Q: A tyrosine lies on a strand of the target, with acidic side chains nearby. Which protein is this, and what is set against it?

A: It is a DUF6984 domain-containing protein from Gammaproteobacteria, possibly just one domain of it, and the binder is a nanobody.

Target: MHLLFILEFKHMKDLRSPSQTENAILNILASHEFPGNIEIKNQLNNCKVRTIDKDGSIEIKINADKKRANVKERIPVEAKLETDTYPIYFLLHVIDGYAVELEVYKADSSGYDHINKIENLSKLHVFA

Starting nanobody: EVQLVESGGGLVQAGGSLRLSCVASGIIVRYHRTAWYRQPPGNERDWVATIYRNRTHYADSVKGRFTVSRDNAKNTLYLQMNSLEPEDTATYYCWDHRNDIWGQGTLVTVSS

Modelled complex:
Amino acid sequence: MHLLFILEFKHMKDLRSPSQTENAILNILASHEFPGNIEIKNQLNNCKVRTIDKDGSIEIKINADKKRANVKERIPVEAKLETDTYPIYFLLHVIDGYAVELEVYKADSSGYDHINKIENLSKLHVFA
Amino acid sequence: EVQLVESGGGLVQAGGSLRLSCVASGIIVRYHRTAWYRQPPGNERDWVATIYRNRTHYADSVKGRFTVSRDNAKNTLYLQMNSLEPEDTATYYCWDHRNDIWGQGTLVTVSS
């Protein structure tokens, strides 16, 4: 097994464009009113992402030319989706004025890839 | 190095109570999603309760009887177990989602 293959396997975390659903959730969150949301929304335009866990949480990489947002809260906005069992939460993490992660989890840690199973985004309850 | 260490397990009669502890090091439990799981003899691990930020959630089988809590000063999670039933017999584990780290477990035996 060549070292390059091992390095490529470990880099399965390579950055990609967000999916349609990921973009929609990010836009819904950043369109909610909170201090700095306009700058965050601009950062998220054409960002790159990488899935980081089984639930569908993504790391976010903002283009270098995007301006820092004046966001003081680590998690300035989040959403809740009710299910037949336990809710799913979506948390936007902002560090040093840049969006860095969309955390996704179901309260009982069951299932996987919750983002791609959402049929109706209007059911998200967004709050700051 | 992240470590989770459970304690407080033992033998208790049905209807009794126990309080389990999970002492964490290498993480700050206030900022981590953590959960209690249990593994009944000969069975898979089952989710029991989750605590994250100011939220708690419970499996239906323990709701109303078990309470998960956190002491930030001691970097410790607790599971208060009341009205214990023989079906609660299991090894109890705490789990940190971010690092995917489990404790070694603490055995709870509920006798009828």
């Amino acid at each position: 097994m060549h070292l390059l293959f091992i390095l490529e396997f470990k880099h399965m975390k390579d950055l990609r464009s967000p999916s349609q659903t990921e973009n929609a959730i990010l836009n819904i969150l950043a369109s909610h009113e909170f201090p700095g949301n306009i700058e965050i929304k601009n950062q998220l335009n054409n960002c790159k992402v990488r899935t980081i866990d089984k639930d569908g949480s993504i790391e976010i990489k903002i283009n270098a030319d995007k301006k820092r947002a004046n966001v003081k809260e680590r998690i300035p906005v989040e959403a809740k989706l009710e299910t037949d069992t336990y809710p799913i939460y979506f948390l936007l993490h902002v560090i040093d004025g840049y969006a860095v992660e969309l955390e996704v989890y179901k309260a009982d840690s069951s299932g996987y890839d919750h983002i791609n199973k959402i049929e109706n985004l209007s059911k998200l309850h967004v709050f700051a | 190095e992240v470590q989770l260490v459970e304690s407080g397990g033992g033998l208790v009669q049905a209807g009794g109570s126990l309080r389990l502890s999970c002492v964490a090091s290498g993480i700050i439990v206030r900022y981590h999603r953590t959960a209690w799981y249990r593994q009944p003899p000969g069975n898979e691990r089952d989710w029991v309760a989750t605590i994250y930020r100011n939220r708690t959630h419970y499996a239906d089988s323990v709701k109303g009887r078990f309470t998960v809590s956190r002491d930030n000063a001691k970097n410790t999670l607790y599971l208060q177990m009341n009205s214990l039933e023989p079906e609660d017999t299991a090894t109890y584990y705490c789990w940190d989602h971010r690092n995917d780290i489990w404790g070694q477990g603490t055995l709870v035996t509920v006798s009828s």

Numbering is sequential along each chain, without an antibody scheme. All structures and binding effects here are computed, not measured.

Q: I'm worried that asparagine in place of Arg55, in the binder's CDR2, might wreck binding. Should I be?

A: No, it is predicted to enhance it. The arginine forms a salt bridge with target Glu78, packs against Tyr89 and hydrogen-bonds to Tyr105. Asparagine keeps the Tyr89 contact and hydrogen-bonds to Glu78, while binder Tyr52 gains contact with target Ile75. A compact polar group may fit better here. The mutation is carried forward.

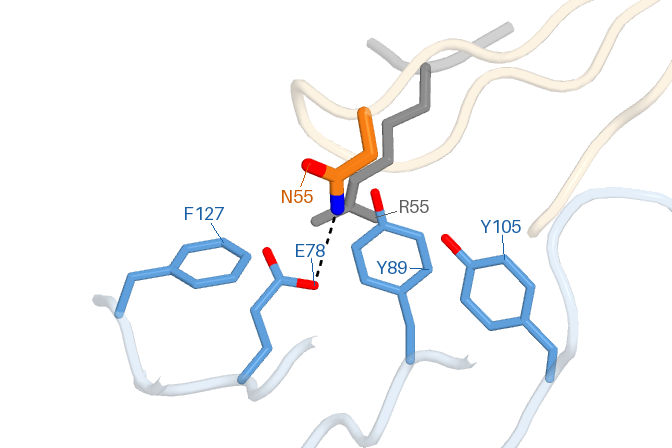
Asparagine (orange) in place of Arg55 (gray), with target Glu78, Tyr89 and Tyr105 in blue. Each close-up shows one of several predicted models, with close polar atoms joined by dashes; a bond that most other predictions lack is treated as absent in the text.

Q: Does tryptophan in place of Tyr52, also in CDR2, bind more tightly than the best design so far?

A: No, less tightly in the prediction. Both rings touch target Ile75, Leu91, Glu103 and Tyr105 and hydrogen-bond to Glu103. The extra bulk may disturb other contacts, since binder Arg98 loses its salt bridge to Glu103, though Arg33 gains one.

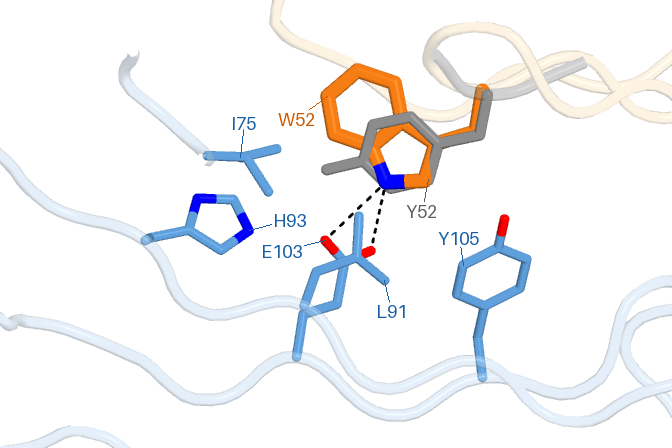
Tryptophan in place of Tyr52, with target Ile75, Leu91, Glu103 and Tyr105.

Q: Do phenylalanine in place of Tyr52 and glycine in place of Arg53 together improve complementarity?

A: No, predicted binding worsens sharply. Phenylalanine keeps the packing but cannot hydrogen-bond to target Glu103. Glycine gives up the arginine's salt bridge to Glu78, backbone bond to Ile75 and packing around Leu91. This step cannot apportion the loss between them.

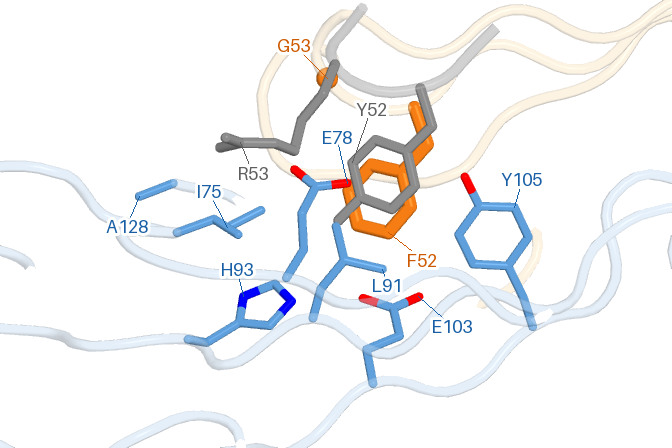
Phenylalanine and glycine in place of Tyr52 and Arg53, with target Ile75, Glu78 and Glu103.

Q: Judge lysine in place of Tyr52: does binding drop?

A: Yes, it is predicted to drop steeply. Lysine makes a salt bridge with target Glu103 and still touches Leu91 and Tyr105, but loses Ile75. A charge pair apparently cannot replace a ring on this partly hydrophobic patch.

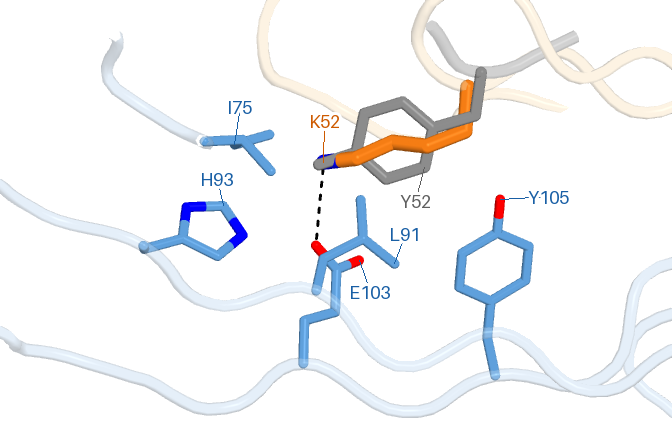
Lysine in place of Tyr52, with target Ile75, Leu91 and Glu103.

Q: Say whether serine in place of Arg33, in CDR1, raises binding.

A: It doesn't; it lowers predicted binding greatly. The arginine lies against target Tyr105 and hydrogen-bonds to Ser109 and the Lys106 backbone. With serine, the complex has no reliable predicted arrangement, perhaps because so small a side chain leaves Tyr105 uncovered.

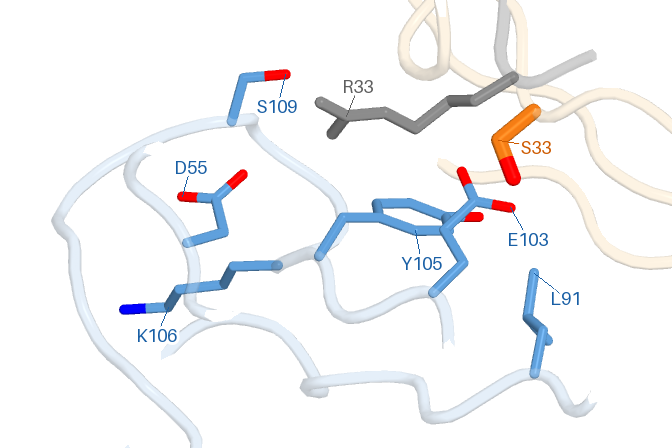
Serine in place of Arg33, with target Tyr105, Lys106 and Ser109.

Q: Should I worry about phenylalanine in place of His57, in CDR2?

A: Yes, binding is predicted to worsen. Either ring rests on target Pro87, Tyr89 and Ala107, but only histidine hydrogen-bonds to Tyr89. That polar contact probably matters.

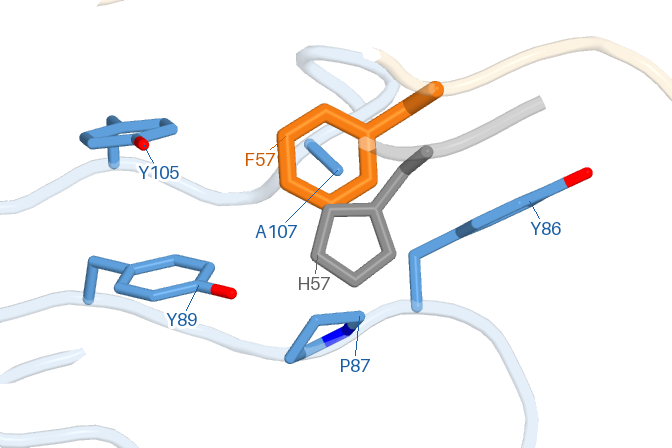
Phenylalanine in place of His57, with target Pro87, Tyr89 and Ala107.

Q: Does glutamate in place of Tyr52 give a tighter complex?

A: No, a looser one is predicted. Glutamate hydrogen-bonds to target Tyr105, but loses Ile75 and puts a negative charge beside Glu103, which likely repels it.

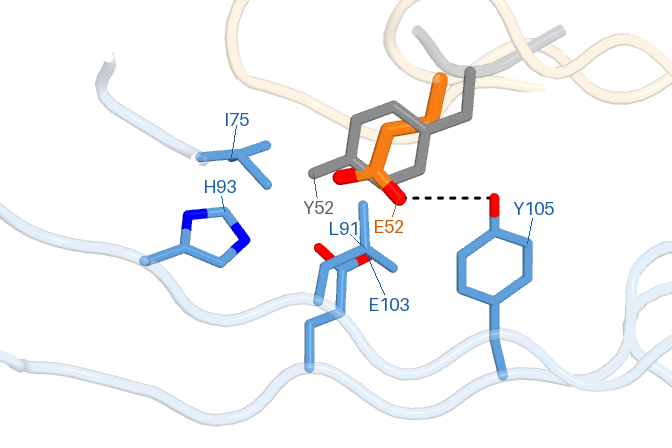
Glutamate in place of Tyr52, with target Ile75, Glu103 and Tyr105.

Q: Does isoleucine in place of Asn55 improve the fit?

A: No, computed binding is much worse. Isoleucine still meets target Tyr89, but has no polar group to maintain the hydrogen bond to Glu78, a plausible cause of the loss.

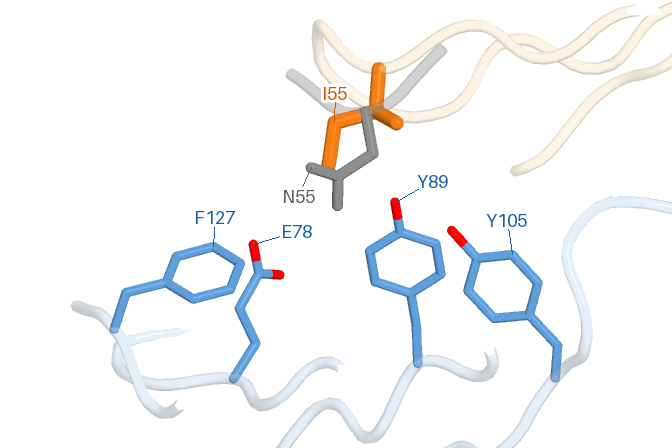
Isoleucine in place of Asn55, with target Glu78 and Tyr89.

Q: Judge valine in place of Arg53 with tyrosine in place of His57: does binding drop?

A: Yes, the prediction has it dropping. Tyrosine preserves the histidine's contacts, including the bond to target Tyr89. Valine only grazes Ile75, Glu78 and Leu91, and the salt bridge is gone. That casts suspicion on valine, but neither mutation is isolated.

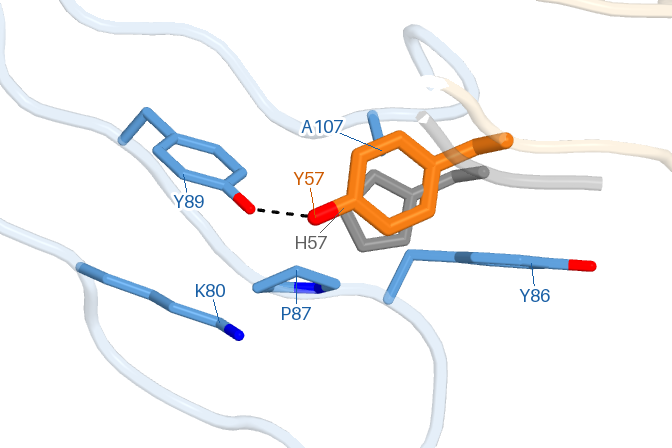
Tyrosine in place of His57, with target Pro87, Tyr89 and Ala107.

Q: Say whether tryptophan in place of Tyr31, in CDR1, raises binding.

A: It doesn't; predicted binding is flat. Both rings lean on target Arg74, and the larger finds no new partner. Tyrosine stays.

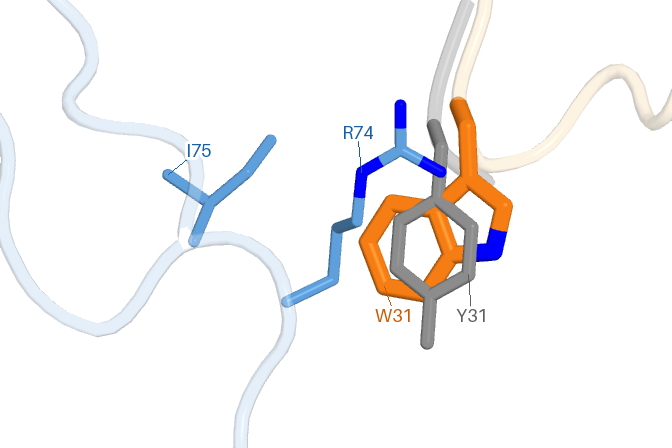
Tryptophan in place of Tyr31, with target Arg74 and Ile75.

Q: Might leucine in place of Asn55 wreck binding?

A: Yes, it is predicted to worsen badly. Like isoleucine, leucine keeps target Tyr89 and loses the Glu78 hydrogen bond. New contacts elsewhere do not compensate, which suggests that Glu78 needs a polar partner here.

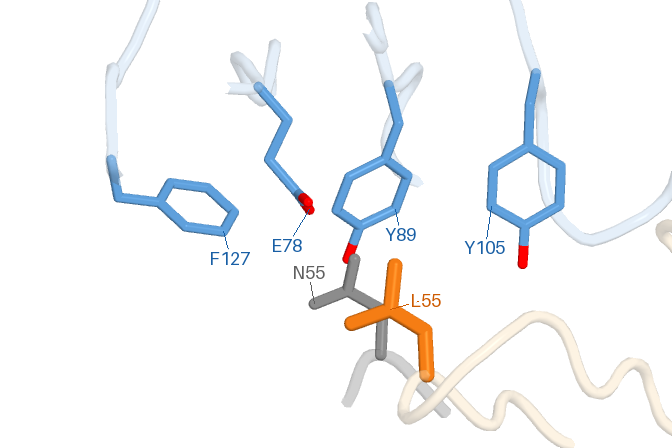
Leucine in place of Asn55, with target Glu78 and Tyr89.

Q: Does arginine in place of His97, in CDR3, bind more tightly than the best design so far?

A: Yes, more tightly by the prediction. Histidine hardly reaches target Asp53 and Asp55. Arginine forms a salt bridge with Asp55, packs against Lys54 and bonds to the backbone of Ser109 and Gly111, while binder Arg98 picks up Asp53. Length and positive charge seem to suit this acidic loop. The mutation is kept.

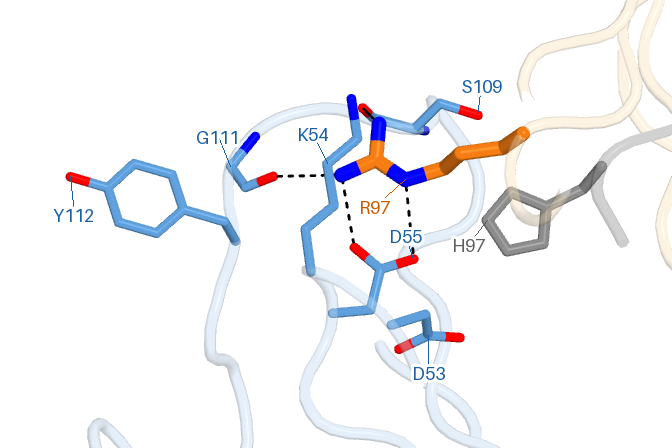
Arginine in place of His97, with target Asp53, Asp55, Ser109 and Gly111.

Q: Do valine in place of Arg33 and phenylalanine in place of Tyr52 improve complementarity?

A: Yes, predicted binding improves. Valine keeps the packing on target Tyr105 without the bond to Ser109. Phenylalanine leaves Glu103 and Tyr105 and sits on Ile75 and Leu91, a good match for a nonpolar ring. Binder Arg97 gains a salt bridge to target Asp53, and binder Arg30 one to Glu73. Neither mutation can be credited alone, and both are carried forward.

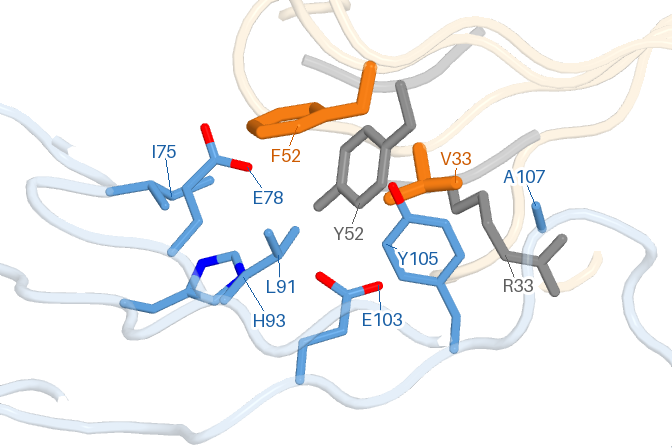
Valine and phenylalanine in place of Arg33 and Tyr52, with target Ile75, Leu91 and Tyr105.

Q: Judge glutamate in place of Arg53: does binding drop?

A: No, it holds steady in the prediction. The arginine's salt bridges to target Glu73 and Glu78 and its hold on Ile75 vanish, and glutamate makes no lasting contact. The contacts don't explain this tolerance, though binder Arg98 gains a salt bridge to Asp53. Arginine stays.

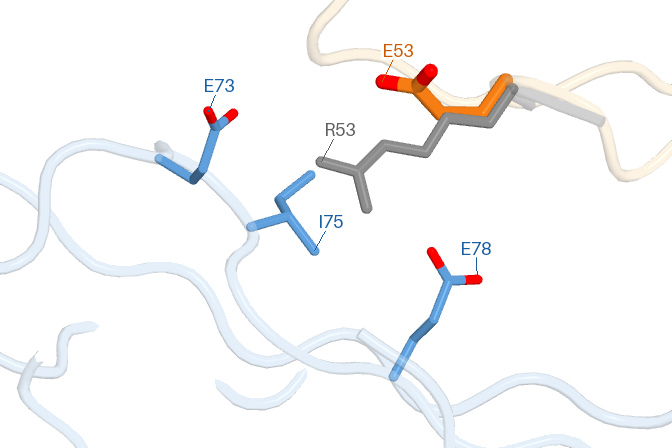
Glutamate in place of Arg53, with target Glu73, Ile75 and Glu78.

Q: Say whether tyrosine in place of Arg97 raises binding.

A: It doesn't; predicted binding falls a long way. In the best design so far, this arginine forms salt bridges with target Asp53, Asp55 and Glu103. Tyrosine packs similarly and hydrogen-bonds to both aspartates, so the missing charge is the likely cause.

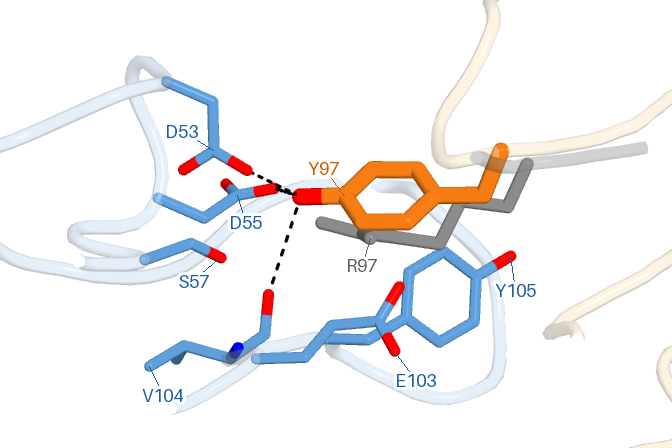
Tyrosine in place of Arg97, with target Asp53, Asp55 and Glu103.

Q: Is leucine in place of Phe52 a reason to worry?

A: Yes, binding is expected to worsen. Leucine keeps target Leu91 but trades Ile75 for Tyr89. Hydrophobicity alone seems insufficient without the ring's reach and shape.

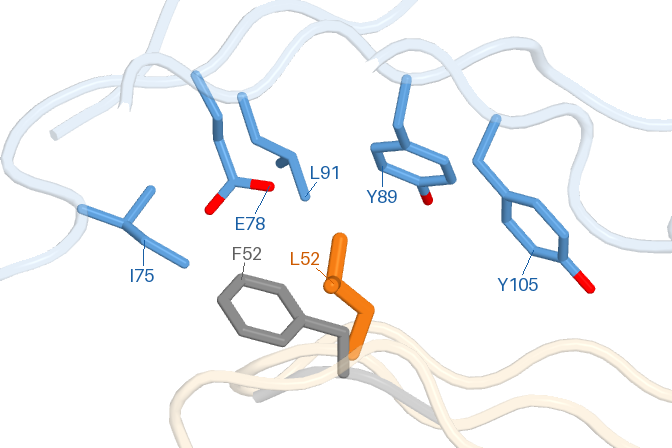
Leucine in place of Phe52, with target Ile75, Tyr89 and Leu91.

Q: Does lysine in place of Arg98, in CDR3, bind more tightly?

A: No, about as tightly in the prediction. Lysine keeps the salt bridge to target Glu101 and loses the one to Glu103, but also avoids the like charge of Arg74. These effects may cancel. Arginine stays.

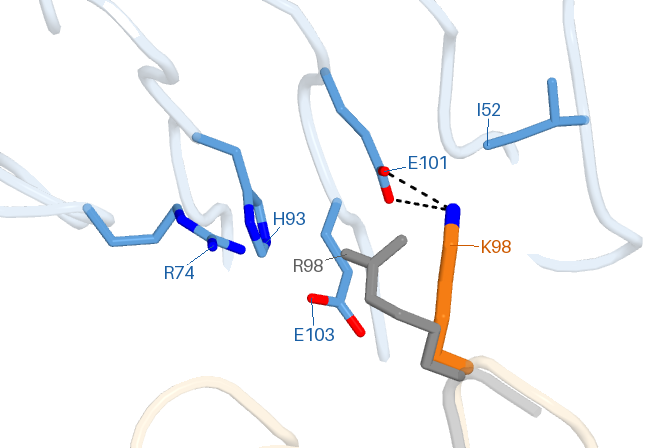
Lysine in place of Arg98, with target Arg74, Glu101 and Glu103.

Q: Does glutamate in place of Val33 improve the fit?

A: No, predicted binding is far worse. Valine rests on target Tyr105, whereas glutamate yields no dependable placement of the binder. Repulsion from nearby Glu103 is a possible reason.

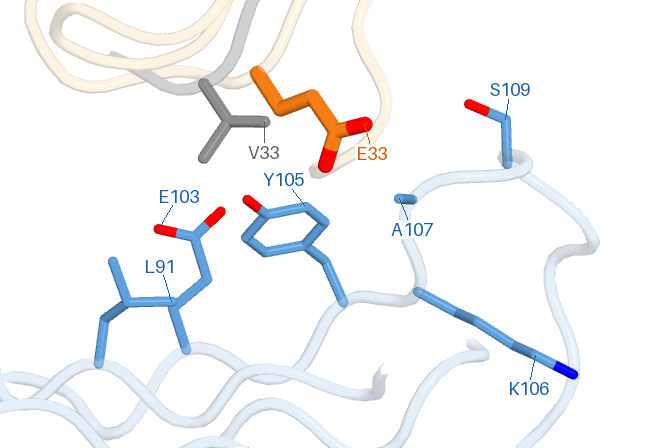
Glutamate in place of Val33, with target Glu103 and Tyr105.

Q: Which design is best overall?

A: The one with Val33, Phe52, Asn55 and Arg97. It is predicted to bind far better than the start, and its interface is modelled with confidence.

Final nanobody: EVQLVESGGGLVQAGGSLRLSCVASGIIVRYHVTAWYRQPPGNERDWVATIFRNNTHYADSVKGRFTVSRDNAKNTLYLQMNSLEPEDTATYYCWDRRNDIWGQGTLVTVSS

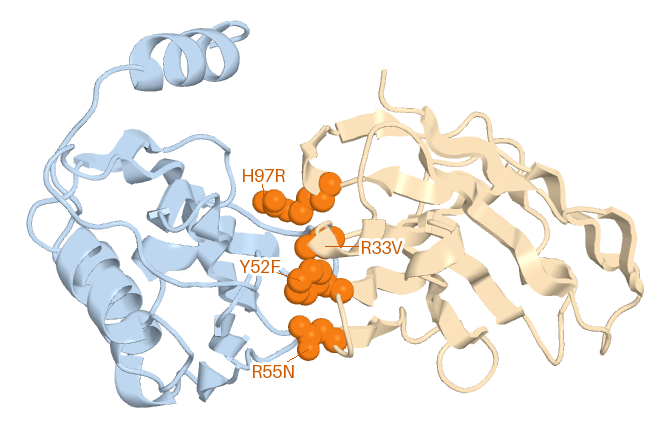
The final complex, with the target pale blue, the binder pale orange and the side chains that differ from the start as orange spheres.

Q: What does this target want from a binder?

A: The predictions favor a long, positive side chain at binder position 97, facing target Asp53, Asp55 and Glu103. They favor phenylalanine at 52 over Ile75 and Leu91, paired with valine at 33 against Tyr105. Position 55 does best with a compact hydrogen-bonding partner for Glu78, and 57 with a ring that can bond to Tyr89. Framework Trp47, never varied, rests on target Tyr86, Ala107 and Asp108.

There is some latitude: tryptophan is tolerated at 31, lysine at 98 and, in the final design, even glutamate at 53. The predictions argue against serine or glutamate at 33, charged residues, tryptophan or leucine at 52, hydrophobic side chains at 55, phenylalanine at 57 and losing the charge at 97.